# Reading a minibinder's interface with a bacterial Thg1 domain

The starting design is an 86-residue minibinder that lays two strands and two helices against its target, a bacterial Thg1 C-terminal domain-containing protein.

Target sequence: MEKTVSVSAGIASAAFTEAYGQAAHFDSRLWVGAEDTDVVDYFRWRQSDAGRCCLNGWVYWTLRQNGMGYEDATKASEGRTKAWKHDTLMAHGINFNDLPSWQKRGLGLYWGEERKDGLNPITGESVPTVRRKLIVDREIPLHDRYSDFIAELLKP

Starting design: MRRFVLEIHVPYPKPPSFSPLRGFEIYDEEEVEKDFKKLIRKATVLFLISMALFFDSLPPEEKEEAKKKLKKAAKIFLKYLEEYEQ

Folding the sequences together gives this model.
């Protein structure tokens, strides 16, 4: 089960790298929560991790684009504080707080419902219908609001 | 009831859009047991959407070339995935 899902990410990585000409490291995982509170805790942890990865990634690639080599860029940020990382970006004209939310928090892709008025072909009357719609959410909430958001998604 | 969480992670390769992109979908245990291959199709959809979002994040002068490359990447991905399942 988990192996097949993981293989799909490997195939996506190979396809992107081959066609686009730049390496990409796509990842997919199947995680199992015993209870809904475990799921909420998992997403909170992943949100915190996304923020750290975003800051580290911006620092690394900013240094690389300003002439630093691979090894030096990696070593330059090792063990540095968040304050140092923010200051480094600012020195290169990047205010991390102004970056899009989806880069810092990740992007939510989940199924929701959309109400649309359908038309009864016999009577001509407008009839409410409910359709499943994939929601692309670029502004997922933070912290406790995120916990509440995930808990709501778990409800039937 | 146990919940299965399918999560994808797509780090963009370089600035300005090199932050992680994540997508997720939540399933209950019965849903997964009925049709495990549905998870693969869902992961495929999430990866294709993530490539489209990466494209949207590029500056306009990069979009024409990137469009060709990303369309090719999507075709290769779907071909290899289909071959893996066969």
């Amino acid at each position: 089960m988990e192996k097949t899902v993981s293989v799909s990410a490997g195939i996506a990585s190979a396809a992107f790298t081959e066609a686009y000409g730049q390496a990409a490291h796509f990842d997919s995982r199947l995680w199992v929560g015993a209870e809904d509170t475990d799921v909420v805790d998992y997403f909170r942890w992943r949100q915190s991790d996304a923020g750290r990865c975003c800051l580290n990634g911006w620092v690394y690639w900013t240094l690389r684009q300003n002439g630093m080599g691979y090894e030096d860029a990696t070593k330059a940020s090792e063990g540095r504080t968040k304050a140092w990382k923010h200051d480094t970006l600012m020195a290169h004209g990047i205010n991390f707080n102004d970056l899009p939310s989806w880069q810092k928090r990740g992007l939510g892709l989940y199924w929701g419902e959309e109400r649309k008025d359908g038309l009864n072909p016999i009577t001509g009357e407008s009839v409410p219908t409910v359709r499943r719609k994939l929601i692309v959410d670029r502004e997922i909430p933070l912290h406790d609001r995120y916990s509440d958001f995930i808990a709501e998604l778990l409800k039937p | 009831m146990r919940r299965f969480v399918l999560e994808i992670h797509v780090p963009y390769p370089k600035p300005p859009s090199f932050s992680p992109l994540r997508g997720f979908e939540i399933y209950d245990e019965e849903e997964v047991e009925k049709d495990f291959k549905k998870l693969i199709r869902k992961a495929t959809v999430l990866f294709l959407i993530s490539m489209a979002l990466f494209f949207d994040s590029l500056p306009p002068e990069e979009k024409e070339e990137a469009k060709k490359k990303l369309k090719k990447a999507a075709k290769i991905f779907l071909k290899y995935l289909e071959e893996y399942e066969q």

The binder's first strand pairs with the target strand around Asp27 to Gly33, and its second runs beside target Leu107 to Trp111. A loop between them reaches target Trp58 and Trp61, while the binder's second and third helices cover the target's first helix. Nothing here is measured: structures and binding effects alike are computational predictions.

Each mutant is built on the current lead, the best design so far, and compared with it.

## The target's first helix and strand edge

What would you expect Phe47His, in the binder's second helix, to do to binding?

Result: It is predicted to strengthen it, and this mutant becomes the current lead. Histidine still packs against target Ser8, Ala9, Ala12 and Phe26, and adds a hydrogen bond to Ser8. A ring with polar atoms probably suits a pocket lined partly with serine.

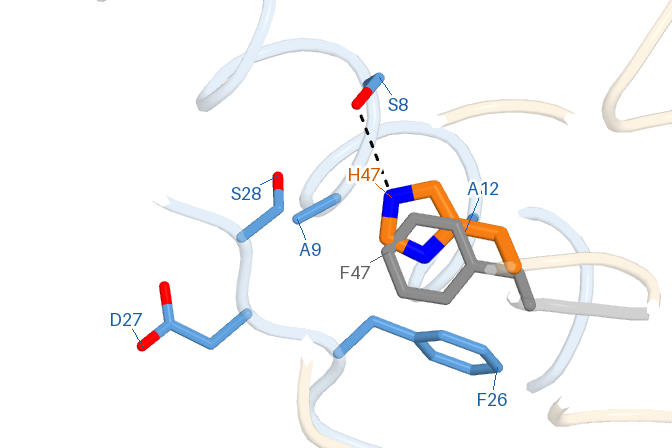
Phe47His beside target Ser8, Ala9, Ala12 and Phe26, with the old side chain gray, the new one orange and the target's residues blue. These views use one predicted model apiece and draw its polar contacts as dashes; only those that persist from model to model count as bonds in the text.

Is Tyr84Asn, in the binder's third helix, predicted to strengthen or weaken binding?

Result: Neither; predicted binding stays about the same, and Tyr84 stays. Tyrosine touches target Val7 and Ile11, asparagine only Ile11, so the extra reach seems to matter little.

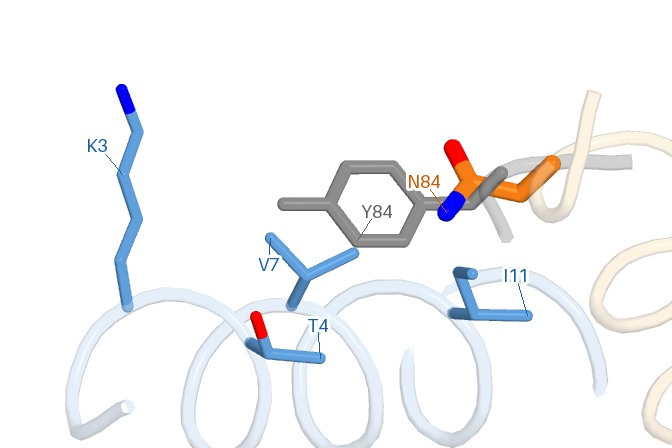
Tyr84Asn with target Lys3, Thr4, Val7 and Ile11.

Does Pro11Glu, in the first strand, make this a weaker binder in the model?

Result: No, a stronger one is predicted, and the swap is kept. Proline merely rests against target His25, whereas glutamate forms a backbone hydrogen bond with it. Proline lacks a backbone NH, so replacing it plausibly extends the strand pairing. Binder Tyr12 also gains packing, although His47 loses its Ser8 bond in this model.

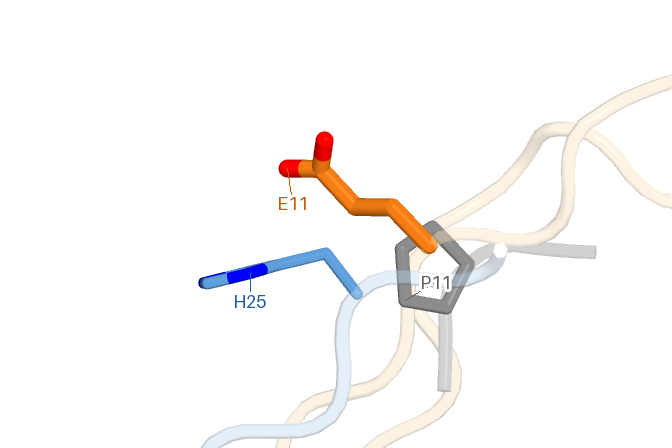
Pro11Glu with target His25.

## Around the target's Arg138

Does the mutant with Lys42Pro and Ile49Glu, both in the second helix, retain less predicted affinity than the current lead?

Result: No, it is predicted to hold more, and both swaps carry forward. Ile49 packs against target Leu109; Glu49 instead meets target Leu107 and Val136 and forms a salt bridge with Arg138. Binder position 42 only grazes the target either way. The charge pairing is an attractive explanation, but neither swap is tested alone.

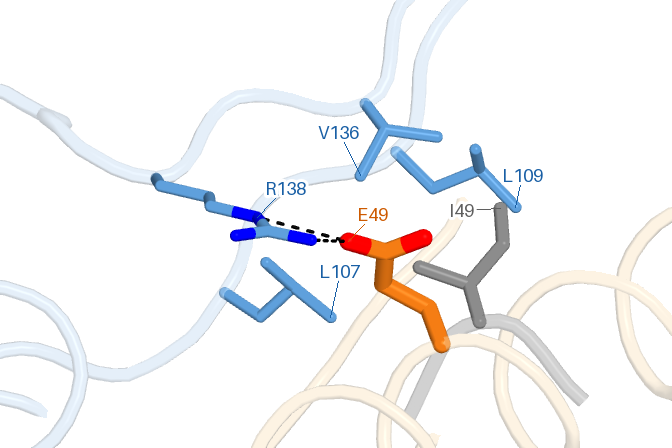
Ile49Glu with target Leu107, Leu109, Val136 and Arg138.

How does Asp56Glu, farther along that helix, change affinity?

Result: It raises predicted affinity and joins the current lead. Aspartate makes no steady contact, while glutamate forms another salt bridge with target Arg138. The charge is the same, so the extra methylene probably supplies the reach.

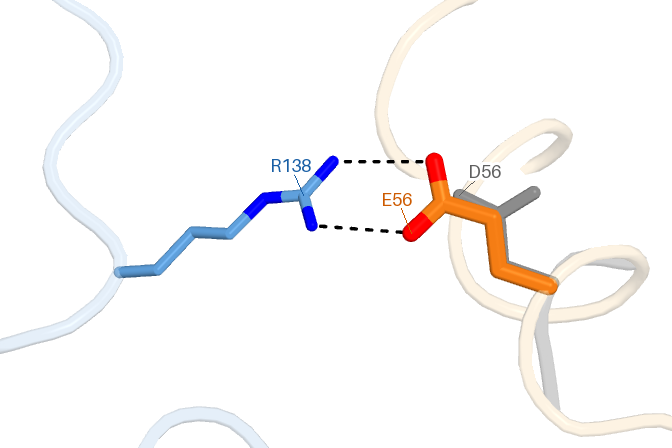
Asp56Glu with target Arg138.

## The binder's loop, first strand and second helix

In the computational model, does the loop swap Pro16Tyr tighten or loosen the complex?

Result: It loosens the modelled complex and is set aside. Proline lies against target Trp58, but tyrosine leaves that ring and only brushes target Gln103. Binder Lys14 also loses its hydrogen bond to target Tyr20, suggesting a disturbed loop.

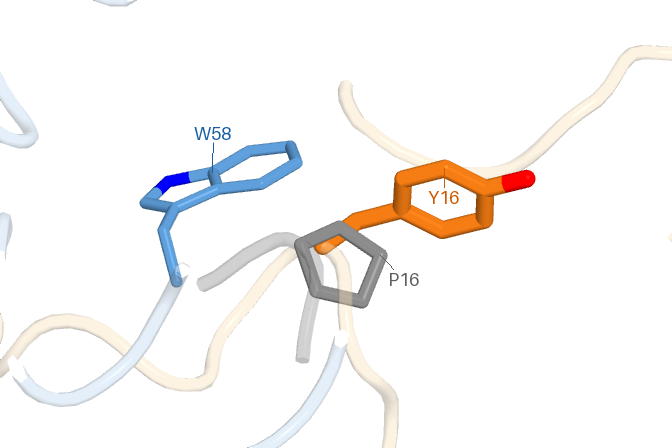
Pro16Tyr with target Trp58.

What would you expect from Pro13Asn, in the same loop?

Result: Binding is predicted to weaken, so Pro13 stays. Proline nestles among target Phe16, Tyr20, Gln22, Ala23 and Ala24. Asparagine gains a backbone hydrogen bond to Ala23 but packs only against it and target Trp61. The new bond apparently cannot repay the loss of that snug fit.

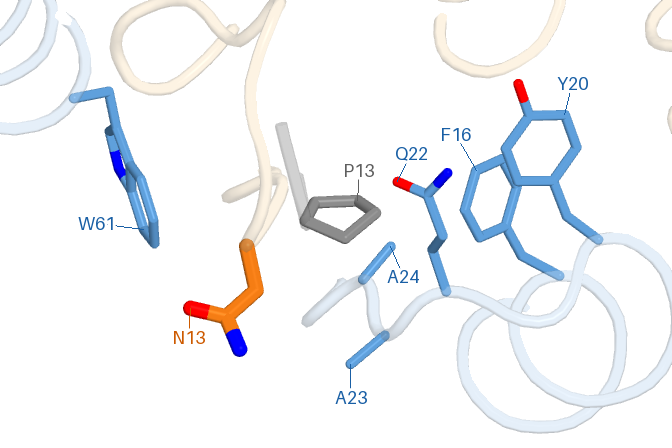
Pro13Asn with target Phe16, Tyr20, Gln22, Ala23, Ala24 and Trp61.

Is Glu7Asp, in the first strand, predicted to strengthen or weaken binding?

Result: Neither; the prediction barely moves, and Glu7 is retained. Aspartate loses the salt bridge to target Arg29 but preserves the backbone pairing with it, the hydrogen bond to Tyr42 and the salt bridge to Arg46. Either acid seems adequate.

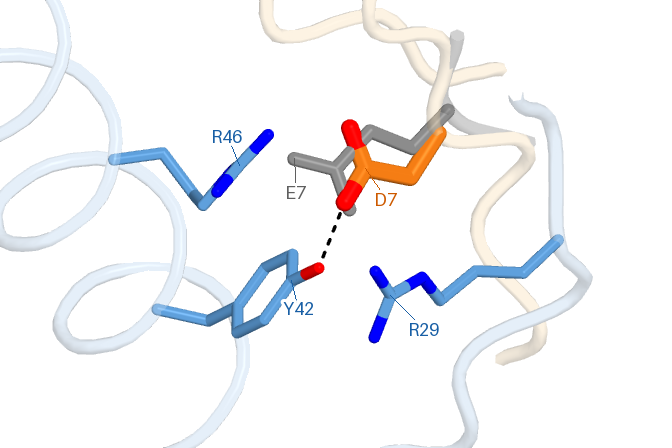
Glu7Asp with target Arg29, Tyr42 and Arg46.

Does Leu53Glu, in the second helix, make this a weaker binder in the model?

Result: Yes, it is predicted to be far weaker, and Leu53 stays. Leucine packs against target Trp102, Leu107 and Arg138. Glutamate gives all that up for a backbone hydrogen bond with Arg138 and forms no salt bridge. Despite the nearby arginine, this spot probably needs a nonpolar side chain.

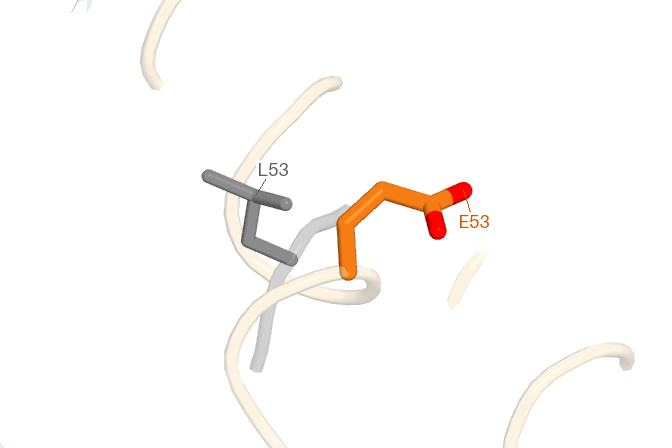
Leu53Glu, with the old binder laid onto the new pose and no target residue close enough to be drawn.

## The two strands and their surroundings

Does pairing Pro16Tyr with Glu25Phe, in the second strand, leave less predicted affinity than the current lead has?

Result: No, more is predicted, and both swaps are kept. Glu25 hydrogen-bonds to target Trp111, whereas Phe25 packs across target Leu109, Tyr110, Trp111 and Leu134. Binder Tyr16 makes no steady contact. Since Pro16Tyr alone is unfavorable on the same lead, the gain likely comes from phenylalanine covering this hydrophobic patch.

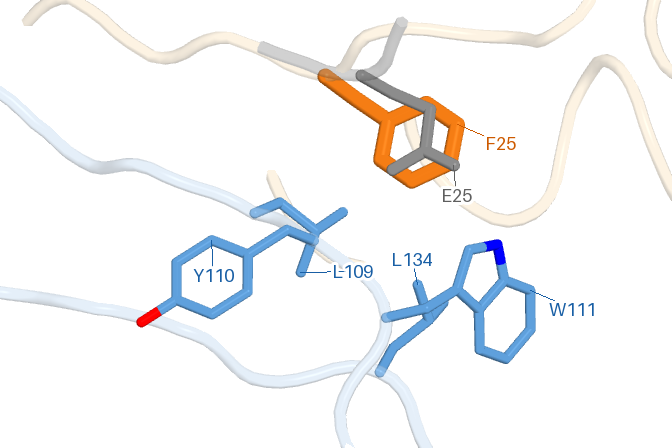
Glu25Phe with target Leu109, Tyr110, Trp111 and Leu134.

How do Ile8Arg in the first strand and Phe54Ile in the second helix together change affinity?

Result: They lower predicted affinity sharply, and both are dropped. Binder position 8 hardly touches the target with either side chain. Phe54 packs against target Phe16 and Tyr20, while isoleucine reaches only Phe16, and binder Pro13 loses contact with both. Lost aromatic packing or a poorly accommodated arginine could be responsible; this mutant cannot separate them.

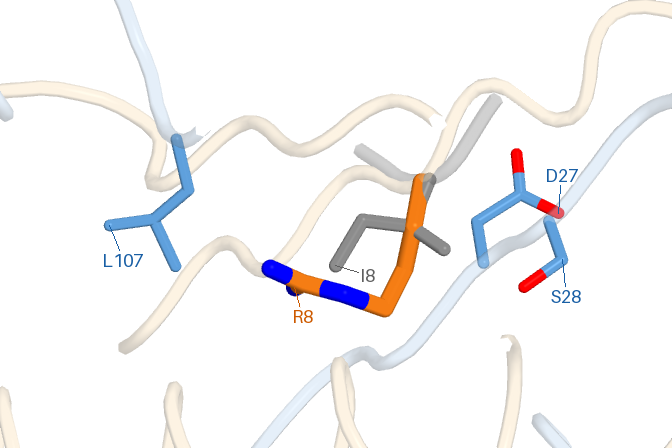
Ile8Arg with target Asp27, Ser28 and Leu107.

In the computational model, do His9Ser in the first strand and Ser17Pro in the loop tighten or loosen the complex?

Result: Neither; the modelled complex is about as tight, and the current lead stands. Ser9 keeps histidine's backbone bond to target Asp27. Pro17 packs against target Trp58 and Trp61, where serine barely reaches Trp61, but binder Phe18 loses Trp58, perhaps offsetting the gain.

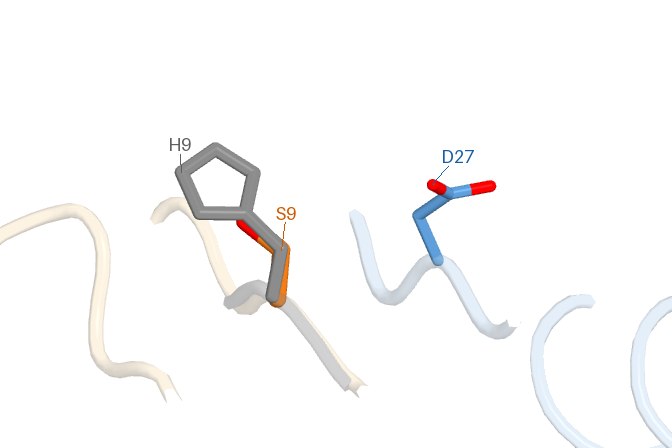
His9Ser with target Asp27.

What would you expect His9Tyr to do to binding?

Result: Next to nothing is predicted, so His9 stays. Tyrosine keeps the backbone bond to target Asp27, adds packing against Arg29 and Arg46, and hydrogen-bonds to Arg46. The contacts do not explain why these additions bring no benefit.

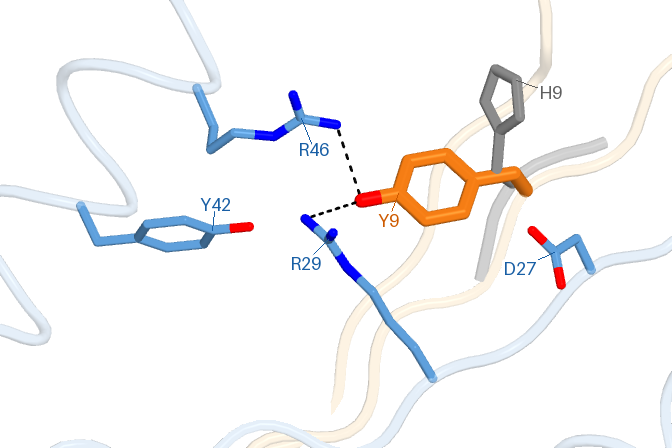
His9Tyr with target Asp27, Arg29, Tyr42 and Arg46.

Is Glu11Arg, in the first strand, predicted to strengthen or weaken binding?

Result: Neither; predicted binding is much the same, and Glu11 remains. Both residues make the backbone bond to target His25. Tolerance of a charge reversal supports the idea that the earlier gain here comes from the backbone.

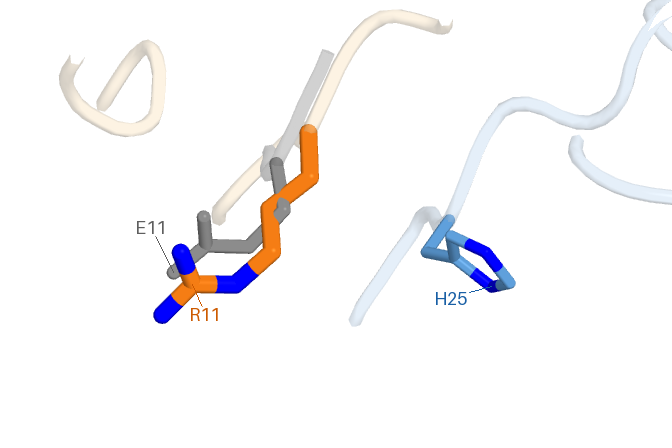
Glu11Arg with target His25.

Do Leu21Phe and Phe25Lys, both in the second strand, make this a weaker binder in the model?

Result: Yes, a much weaker one is predicted, and neither is adopted. Phe21 touches target Trp102 and Leu107 just as leucine does. Lys25 retains only target Trp111 from phenylalanine's patch, and binder Phe24 loses a backbone bond to target Leu107. Uncovering the patch is a plausible cause, though extra bulk at 21 may contribute.

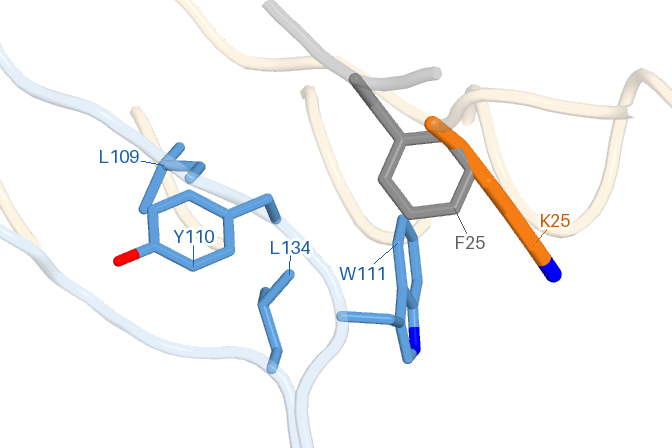
Phe25Lys with target Leu109, Tyr110, Trp111 and Leu134.

## What this target wants from a binder

The best design overall is the mutant that adds Pro16Tyr and Glu25Phe to the earlier Phe47His, Pro11Glu, Lys42Pro, Ile49Glu and Asp56Glu. It is predicted to bind far better than the start, with a confidently modelled interface in which His47 hydrogen-bonds to target Ser8 and Ser28.

Final design: MRRFVLEIHVEYPKPYSFSPLRGFFIYDEEEVEKDFKKLIRPATVLHLESMALFFESLPPEEKEEAKKKLKKAAKIFLKYLEEYEQ

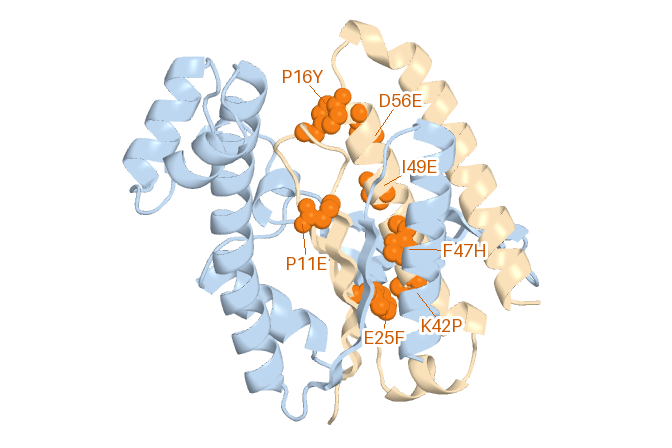
The whole final complex, with the target pale blue, the binder pale orange and side chains that differ from the start shown as orange spheres.

The predictions favor backbone pairing along the target's strand edge as far as His25, with a residue at binder position 11 that has a backbone NH. Side chains at binder positions 9, 11 and 84 appear flexible, and either acid serves at 7.

They also favor histidine at binder position 47 beside target Ser8, and glutamate at 56, possibly also 49, reaching target Arg138. Nonpolar packing appears to carry much of the rest: phenylalanine at binder position 25 over target Leu109 to Trp111 and Leu134, leucine at 53 against target Trp102 and Leu107, and proline at 13 beside target Phe16 and Tyr20.

The predictions argue against a charge at 53 and against trading Pro13's packing for a hydrogen bond. Less certainly, because those swaps come in pairs, they discourage lysine at 25, phenylalanine at 21, arginine at 8 and shrinking Phe54. Tyr16 survives in the best design, but alone it is predicted to hurt, so its presence is no reason to copy it.